# A minibinder against a Desulfoluna RsbRD-domain protein

A phenylalanine on a loop of the target lay across the starting binder's sheet, surrounded by arginine, lysine and threonine side chains. The target was an RsbT co-antagonist protein rsbRD N-terminal domain-containing protein from Desulfoluna, possibly a single domain of it, and the binder was a 79-residue miniprotein.

Target sequence: MGIYKHLDNHAKEIIKAWTARFAGSYSSDGSRFIMKEQDPFNNPIGAMAKEGFTDVFALLAGKNEPDPEVLRQKLDPVIRLRAVQAFVPSEGVAFVFPLKTVVKEALKKEIKEGKVTQKDLDGFYNRVDQLSLAAFDIYMACREQIYRLRASEVRTRTLNILKNKDILCEVPEVGTEILPHDVYKNGGFEKSDDDPDRGL

Starting binder: SSDKKFRVKVSVYNKDGTPNPKKAEKVARNAPDDPAIMAARDAAISAVAETGKVESVYLPGEDDDGNPVTVTVTAKEIN

The two are predicted to dock like this:
Amino acid sequence: MGIYKHLDNHAKEIIKAWTARFAGSYSSDGSRFIMKEQDPFNNPIGAMAKEGFTDVFALLAGKNEPDPEVLRQKLDPVIRLRAVQAFVPSEGVAFVFPLKTVVKEALKKEIKEGKVTQKDLDGFYNRVDQLSLAAFDIYMACREQIYRLRASEVRTRTLNILKNKDILCEVPEVGTEILPHDVYKNGGFEKSDDDPDRGL
Amino acid sequence: SSDKKFRVKVSVYNKDGTPNPKKAEKVARNAPDDPAIMAARDAAISAVAETGKVESVYLPGEDDDGNPVTVTVTAKEIN
């Protein structure tokens, strides 16, 4: 009741600051691009991060403990991107921890006025700690899928080289999906030949 | 709604977050012969068809020097 209405009142400020901290984990030029470009078609990373942080924060700021599975679902796109970007695990998920500082700064007045207690903050910090554990689990699952893909590619490439040299060995396929469960499932096929960005 | 059309583009981002337009051009030029890129295209289109939003699929890649990059296939609906 107490802290959660104040989190909601400051939600836009908090999400903006958290997104800026996430962008700050990139170079100055990268951060500037991520924060500046508003068109999601031209800046999918920034758009995905802002949407993900909006959804995750709404769950964290709710009065009731968030459903862990829903929380993972909302966090997954951001962490999956970090895993694809090949950060070491700690760097890949470290953007979660600045949320503690961002919230403390946003609620500075309410804390000074006694409207938000240290016990309230500790309760929220525990939610951020659980988010970091979920982020780690998602990150490791994504890296495992990437490693499986690379193993499958190496086996396929080796077989092609042997066939081209008139040498054939049996190489077991390690079957992997390129994307775990995001492969197109609808049979519709519309194709645009007109793409100014040299799209597909 | 069954007559939707889509625009799709390939973007490539360096690990530092900056765009890599030279690599994006190479990936886009080779995309028809790259099953992973074509699968990502189809997945992005399917996601747009479900959500009505701009949707992206991210793939690992490397630049010409072997440094990691993110290959991003992004789709949107056009009217």
């Amino acid at each position: 009741m107490g802290i959660y209405k104040h989190l909601d009142n400051h939600a836009k400020e908090i999400i903006k600051a958290w997104t800026a901290r996430f962008a700050g984990s990139y170079s100055s030029d990268g951060s500037r691009f991520i924060m500046k470009e508003q068109d999601p078609f031209n800046n999918p990373i920034g758009a995905m991060a802002k949407e993900g942080f909006t959804d995750v924060f709404a769950l964290l700021a709710g009065k009731n403990e968030p459903d862990p599975e829903v929380l993972r679902q909302k966090l997954d796109p951001v962490i999956r991107l970090r895993a694809v970007q090949a950060f070491v695990p700690s760097e890949g998920v470290a953007f979660v921890f600045p949320l503690k500082t961002v919230v403390k700064e946003a609620l500075k007045k309410e804390i000074k006025e006694g409207k938000v207690t240290q016990k309230d903050l500790d309760g929220f910090y525990n939610r951020v700690d659980q988010l970091s554990l979920a982020a780690f689990d998602i990150y490791m699952a994504c890296r495992e899928q990437i490693y499986r893909l690379r193993a499958s590619e190496v086996r396929t490439r080796t077989l092609n080289i042997l066939k081209n040299k008139d040498i054939l060995c049996e190489v077991p396929e390690v079957g992997t999906e390129i994307l775990p469960h995001d492969v197109y499932k609808n049979g519709g096929f519309e194709k645009s030949d007109d793409d100014p960005d040299r799209g597909l | 709604s069954s007559d939707k059309k889509f625009r799709v583009k390939v973007s490539v981002y360096n690990k530092d977050g900056t765009p890599n337009p030279k690599k994006a051009e190479k990936v886009a030029r080779n995309a028809p012969d790259d099953p992973a890129i074509m699968a990502a295209r189809d997945a992005a289109i399917s996601a747009v068809a479900e959500t009505g939003k701009v949707e992206s699929v991210y793939l690992p890649g490397e630049d010409d020097d072997g440094n990691p990059v993110t290959v991003t296939v992004t789709a949107k609906e056009i009217n």

All structures and binding outcomes here came from computed predictions, not measurements.

That phenylalanine, target F41, met binder R7 and K9 on strand 1 and T74 and K76 on strand 3. Binder Y13 rested against target F33, P44 and I45, and binder Y58 against target L81 and V84. Each round made one edit to the working design, meaning the best design up to that point.

## Strands 1 and 2

Round 1 tried R7S on strand 1, and the predicted complex was about as tight as the starting one. The arginine had lain against target F41 and D195, whereas serine only grazed F41. The pose moved, and binder V8 lost target L200. The long side chain appeared dispensable, but removing it gained nothing, so R7 stayed.

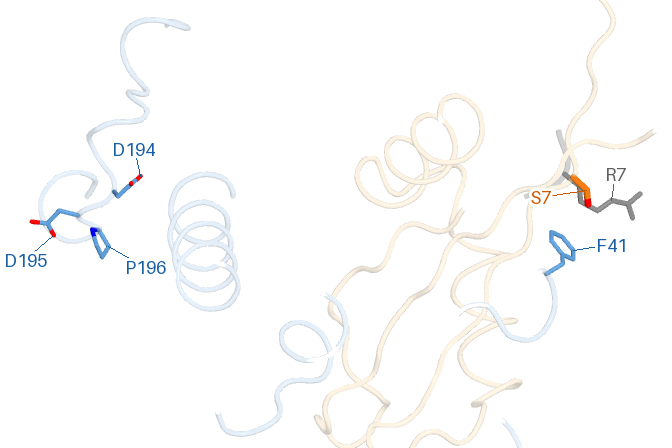
R7S, with the old side chain in gray, the new one in orange, and target F41, D194, D195 and P196 in blue. These views use one predicted model apiece and draw its polar contacts as dashes; the text follows the consensus of the predictions, so the two can differ.

Carrying Y58F on strand 2, the binder of round 2 was predicted to bind better than the working design. Tyrosine had contacted target L81 and V84. Phenylalanine kept L81 and exchanged V84 for P44, I45 and M48, while the shifted pose separated binder V8, A31 and R41 from target L200. A hydroxyl is costly to bury without a partner, so its removal probably let the ring settle into this nonpolar patch. Y58F entered the working design.

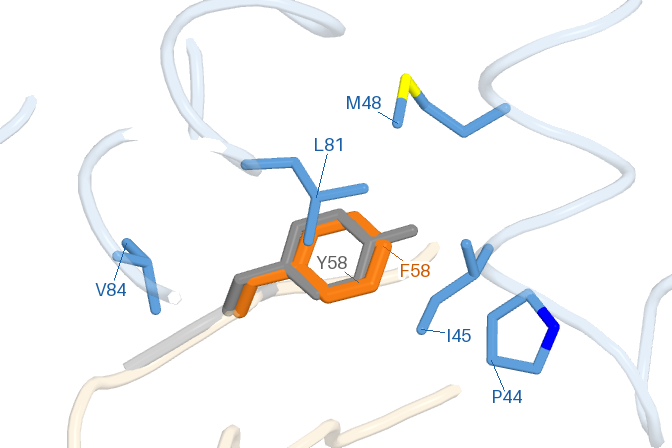
Y58F beside target P44, I45, M48, L81 and V84.

## Helix 2 and the following loop

Round 3 indicated that, should K53H be adopted, the target would likely be held equally tightly. The loop lysine had formed a salt bridge with target E51, and the shorter, mostly neutral histidine found no lasting partner. The bridge seemed worth little, as is common where water competes for both charges. K53 was kept.

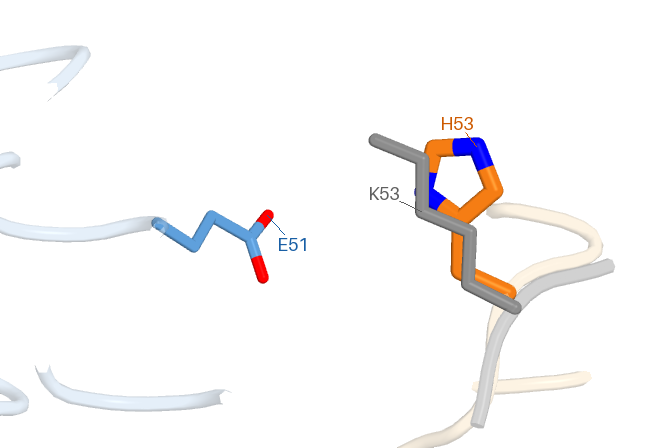
K53H with target E51.

Round 4 put I37P into helix 2, and the modelled complex was about as tight as before. Isoleucine had no consistent contact with the target, and proline only brushed target F189. Proline can disrupt a helix, but no binding penalty showed here. The edit was not carried forward.

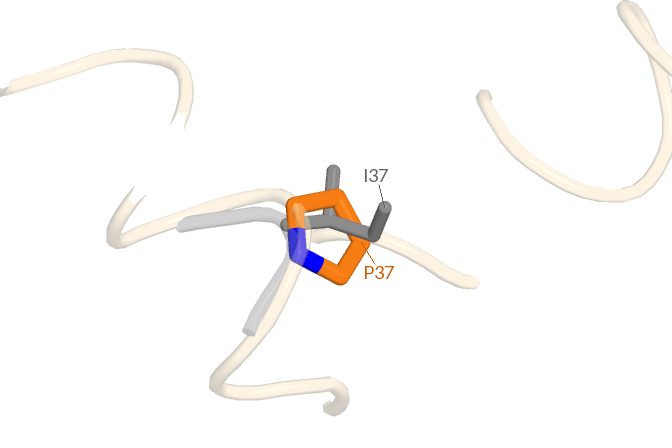
I37P, with the old binder laid onto the new pose and no target residue near enough to draw.

With D42G in the same helix, the round 5 binder was expected to bind like the working design. Aspartate had lacked a steady partner in that design, and glycine came only faintly into contact with target V183 and Y184. Little seemed to depend on this side chain, and D42 remained.

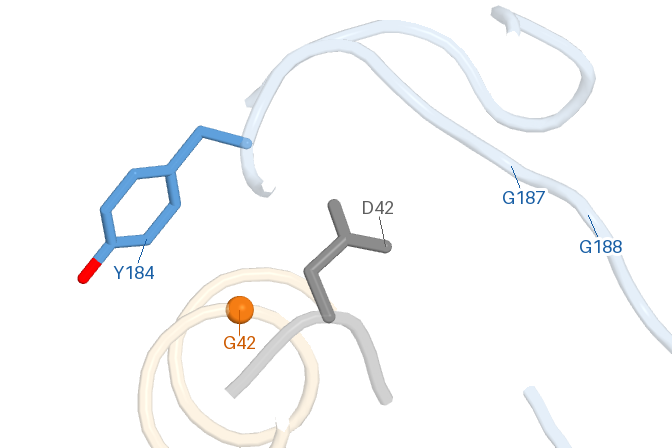
D42G near target Y184, G187 and G188.

## Strand 2 and the nonpolar patch

Were F58M adopted, round 6 predicted, the target would be held more weakly. Methionine reached the same target residues as phenylalanine, P44, I45, M48 and L81, so the partners alone did not explain the loss. A flat, rigid ring may have filled the space better than a flexible chain. Taken with the tyrosine result, this suggested that the patch preferred a side chain both aromatic and nonpolar. F58 stayed.

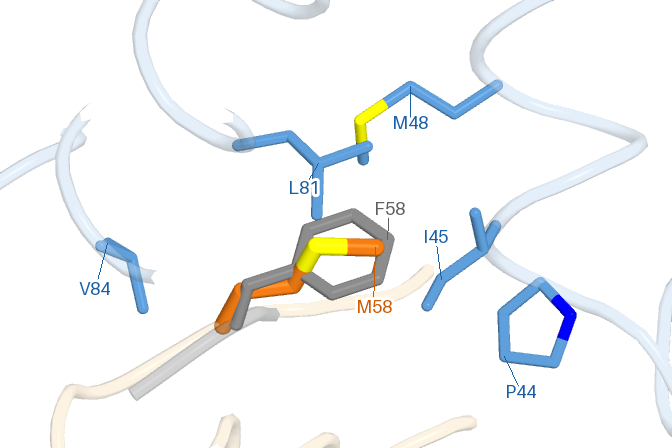
F58M among target P44, I45, M48, L81 and V84.

Round 7 introduced S56F on the same strand, giving a complex predicted to be looser than the working design's. Serine had hardly reached target P44, while the new ring lay against P44 and M48. Binder F58, in turn, lost P44 and picked up target V84. The two rings probably competed for one patch, with the newcomer displacing F58 from its preferred seat. The edit was dropped.

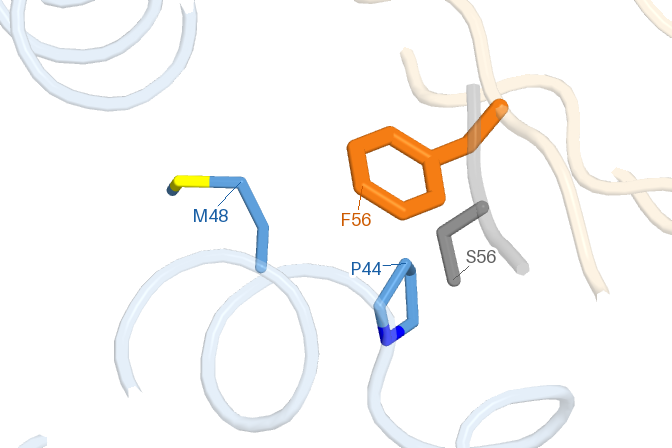
S56F with target P44 and M48.

## Helix 2 and the sheet around target F41

Bearing E50K on helix 2, the binder in round 8 was computed to bind much like the working design. Neither glutamate nor lysine engaged the target steadily, which probably explained why reversing the charge mattered so little. E50 was retained.

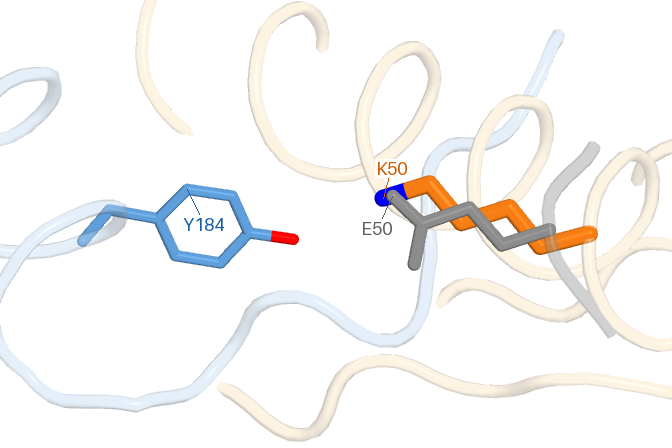
E50K with target Y184.

In round 9, adopting A75M on strand 3 was predicted to leave the target held just as tightly. Alanine and methionine both merely skimmed target F41. Side chains alternate faces along a strand, so with binder T74 and K76 facing F41, position 75 probably pointed away. The working design kept alanine.

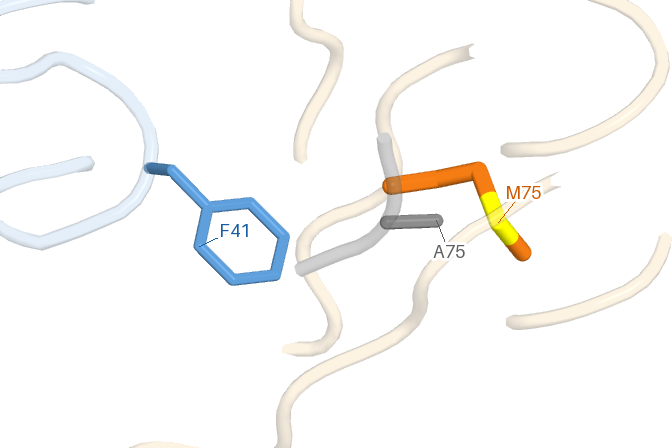
A75M beside target F41.

The complex bearing S11F on strand 1, modelled in round 10, was likely looser than that of the working design. Serine had made no stable contact, whereas phenylalanine pressed against target N42 and P44. The added contacts did not account for the loss, though a bulky ring here may have kept the target loop from seating well on the sheet. S11 stayed.

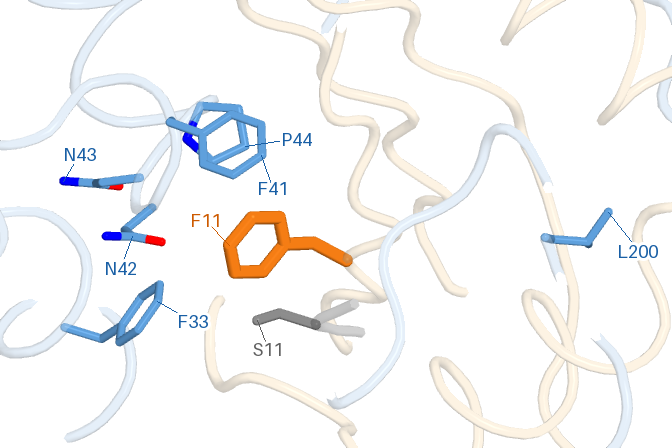
S11F amid target F33, F41, N42, N43, P44 and L200.

Carrying A75S, the round 11 binder was predicted to bind like the working design. Serine had the same glancing contact with target F41 as alanine. Neither added polarity nor methionine's added length had mattered, consistent with a position outside the main binding face. The edit was set aside.

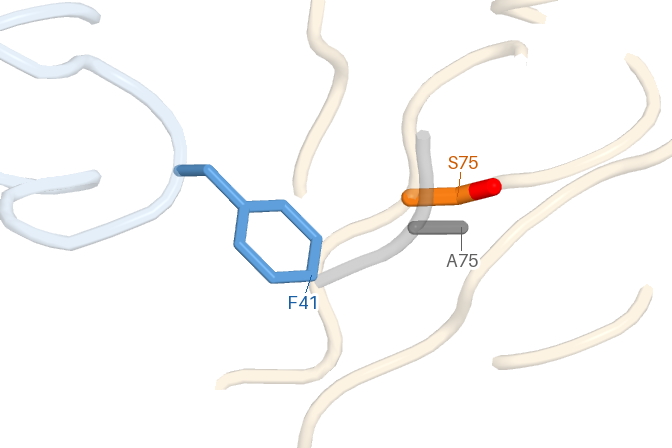
A75S beside target F41.

Round 12 suggested that with V57A on strand 2 the target would be held equally tightly in the model. Neither valine nor alanine kept contact with it. Although next to binder F58 in sequence, this side chain presumably lay on the opposite face of the sheet. V57 remained.

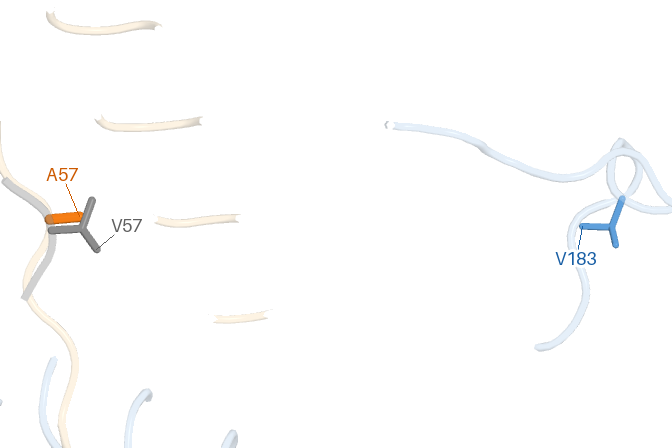
V57A with target V183.

## Strand 1 against target F33

Round 13 made Y13F, and the predicted complex was tighter than with the working design. Tyrosine had rested on target F33, P44 and I45 and formed a hydrogen bond to the backbone of target N42. Phenylalanine preserved the nonpolar contacts and gave up the bond. That bond may not have repaid the cost of stripping water from the hydroxyl, or it may have held the ring at a poorer angle. Y13F joined Y58F in the working design.

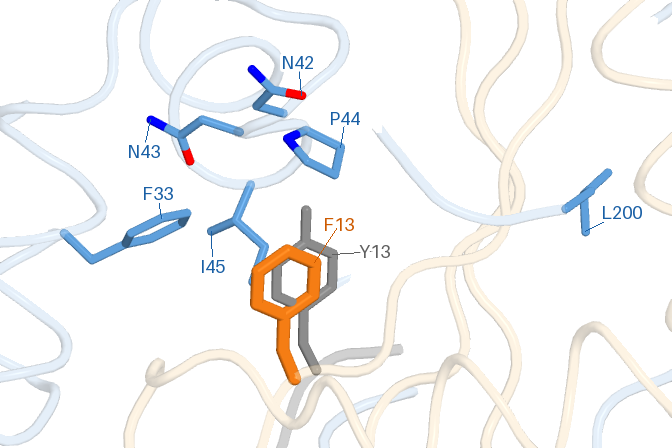
Y13F among target F33, N42, N43, P44, I45 and L200.

## The amino terminus, strand 3 and helix 2

With S2P in its amino-terminal loop, the round 14 binder was expected to bind like the working design. Neither residue had a lasting contact with the target, so stiffening this end of the chain apparently had little bearing on the interface. S2 was kept.

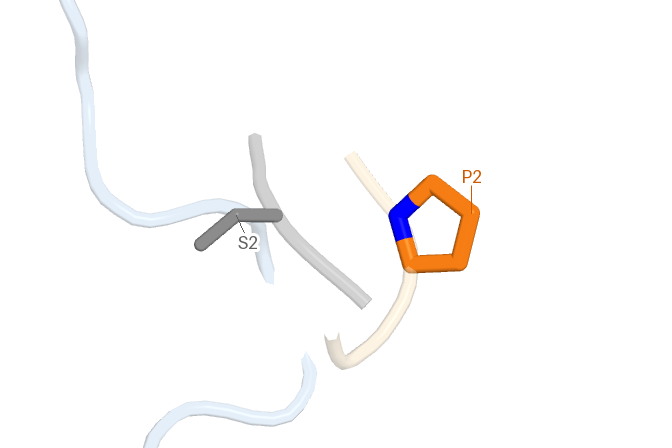
S2P, with the old binder overlaid on the new pose and no target residue close enough to show.

Should K76F be adopted on strand 3, the round 15 prediction ran, the target would be held more weakly. Both lysine and phenylalanine lay against target F41, so the contacts left the result unexplained. Lysine can drape its flexible chain over an aromatic ring while keeping its charge in water, a fit that a rigid ring may not have reproduced. K76 stayed.

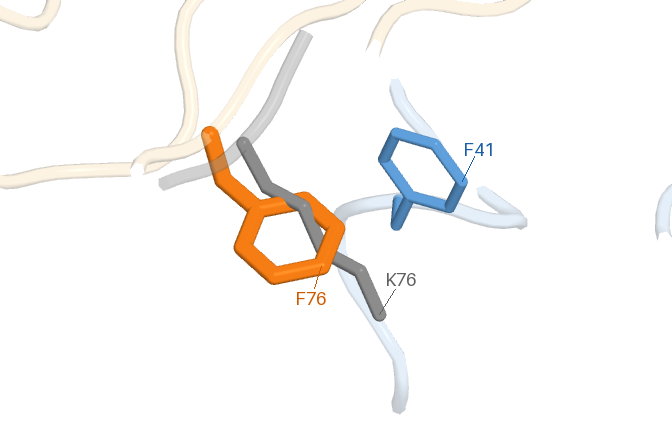
K76F against target F41.

Round 16 tried I37V on helix 2, and the computed complex was likely no different in tightness from the working design's. Neither branched side chain held on to the target. As with proline, the position seemed to matter little for binding, and I37 was retained.

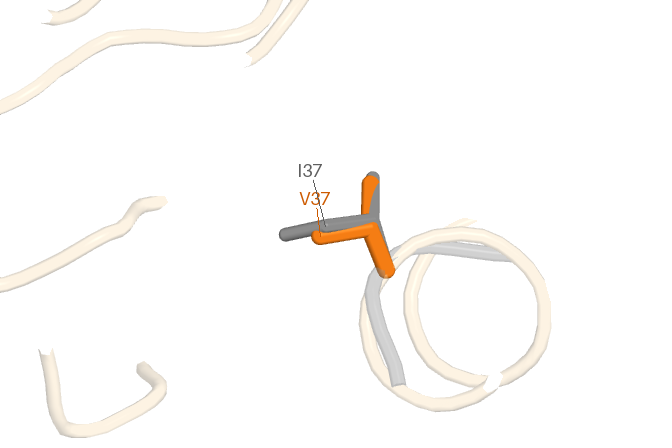
I37V, with no target residue near enough to draw.

## The whole interface

The best design overall carried Y13F and Y58F. It was predicted to bind far better than the starting binder, and its interface was modelled with confidence.

Final binder: SSDKKFRVKVSVFNKDGTPNPKKAEKVARNAPDDPAIMAARDAAISAVAETGKVESVFLPGEDDDGNPVTVTVTAKEIN

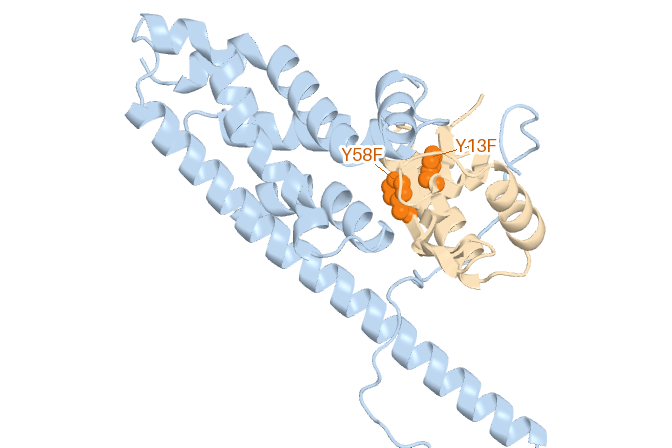
The final complex, with the target in pale blue, the binder in pale orange and the Y13F and Y58F side chains as orange spheres.

The pose moved in every round, even after edits with no target contact, so the chemical explanations remained inferences. The predictions most clearly favored phenylalanine at binder positions 13 and 58, the first against target F33, P44 and I45 and the second against P44, I45, M48 and L81.

Around those rings, binder R7, K9, V54, T74 and K76 enclosed target F41, and binder P60 and T70 met target V84. Hydrogen bonds linked binder K9, K15 and D16 to target N42, the A86 backbone and S27, respectively, while helix 2 leaned on target Y184 and F189. Most of these positions went unedited, so their individual worth was unknown. The edits tried at binder positions 2, 7, 37, 42, 50, 53, 57 and 75 made little predicted difference.

For this target, the predictions favored two nonpolar aromatic rings with room to settle, small serines nearby at 11 and 56, and a flexible lysine at 76. They argued against a hydroxyl on either ring, methionine at 58, and further phenylalanines at 11, 56 or 76, even where those added contacts.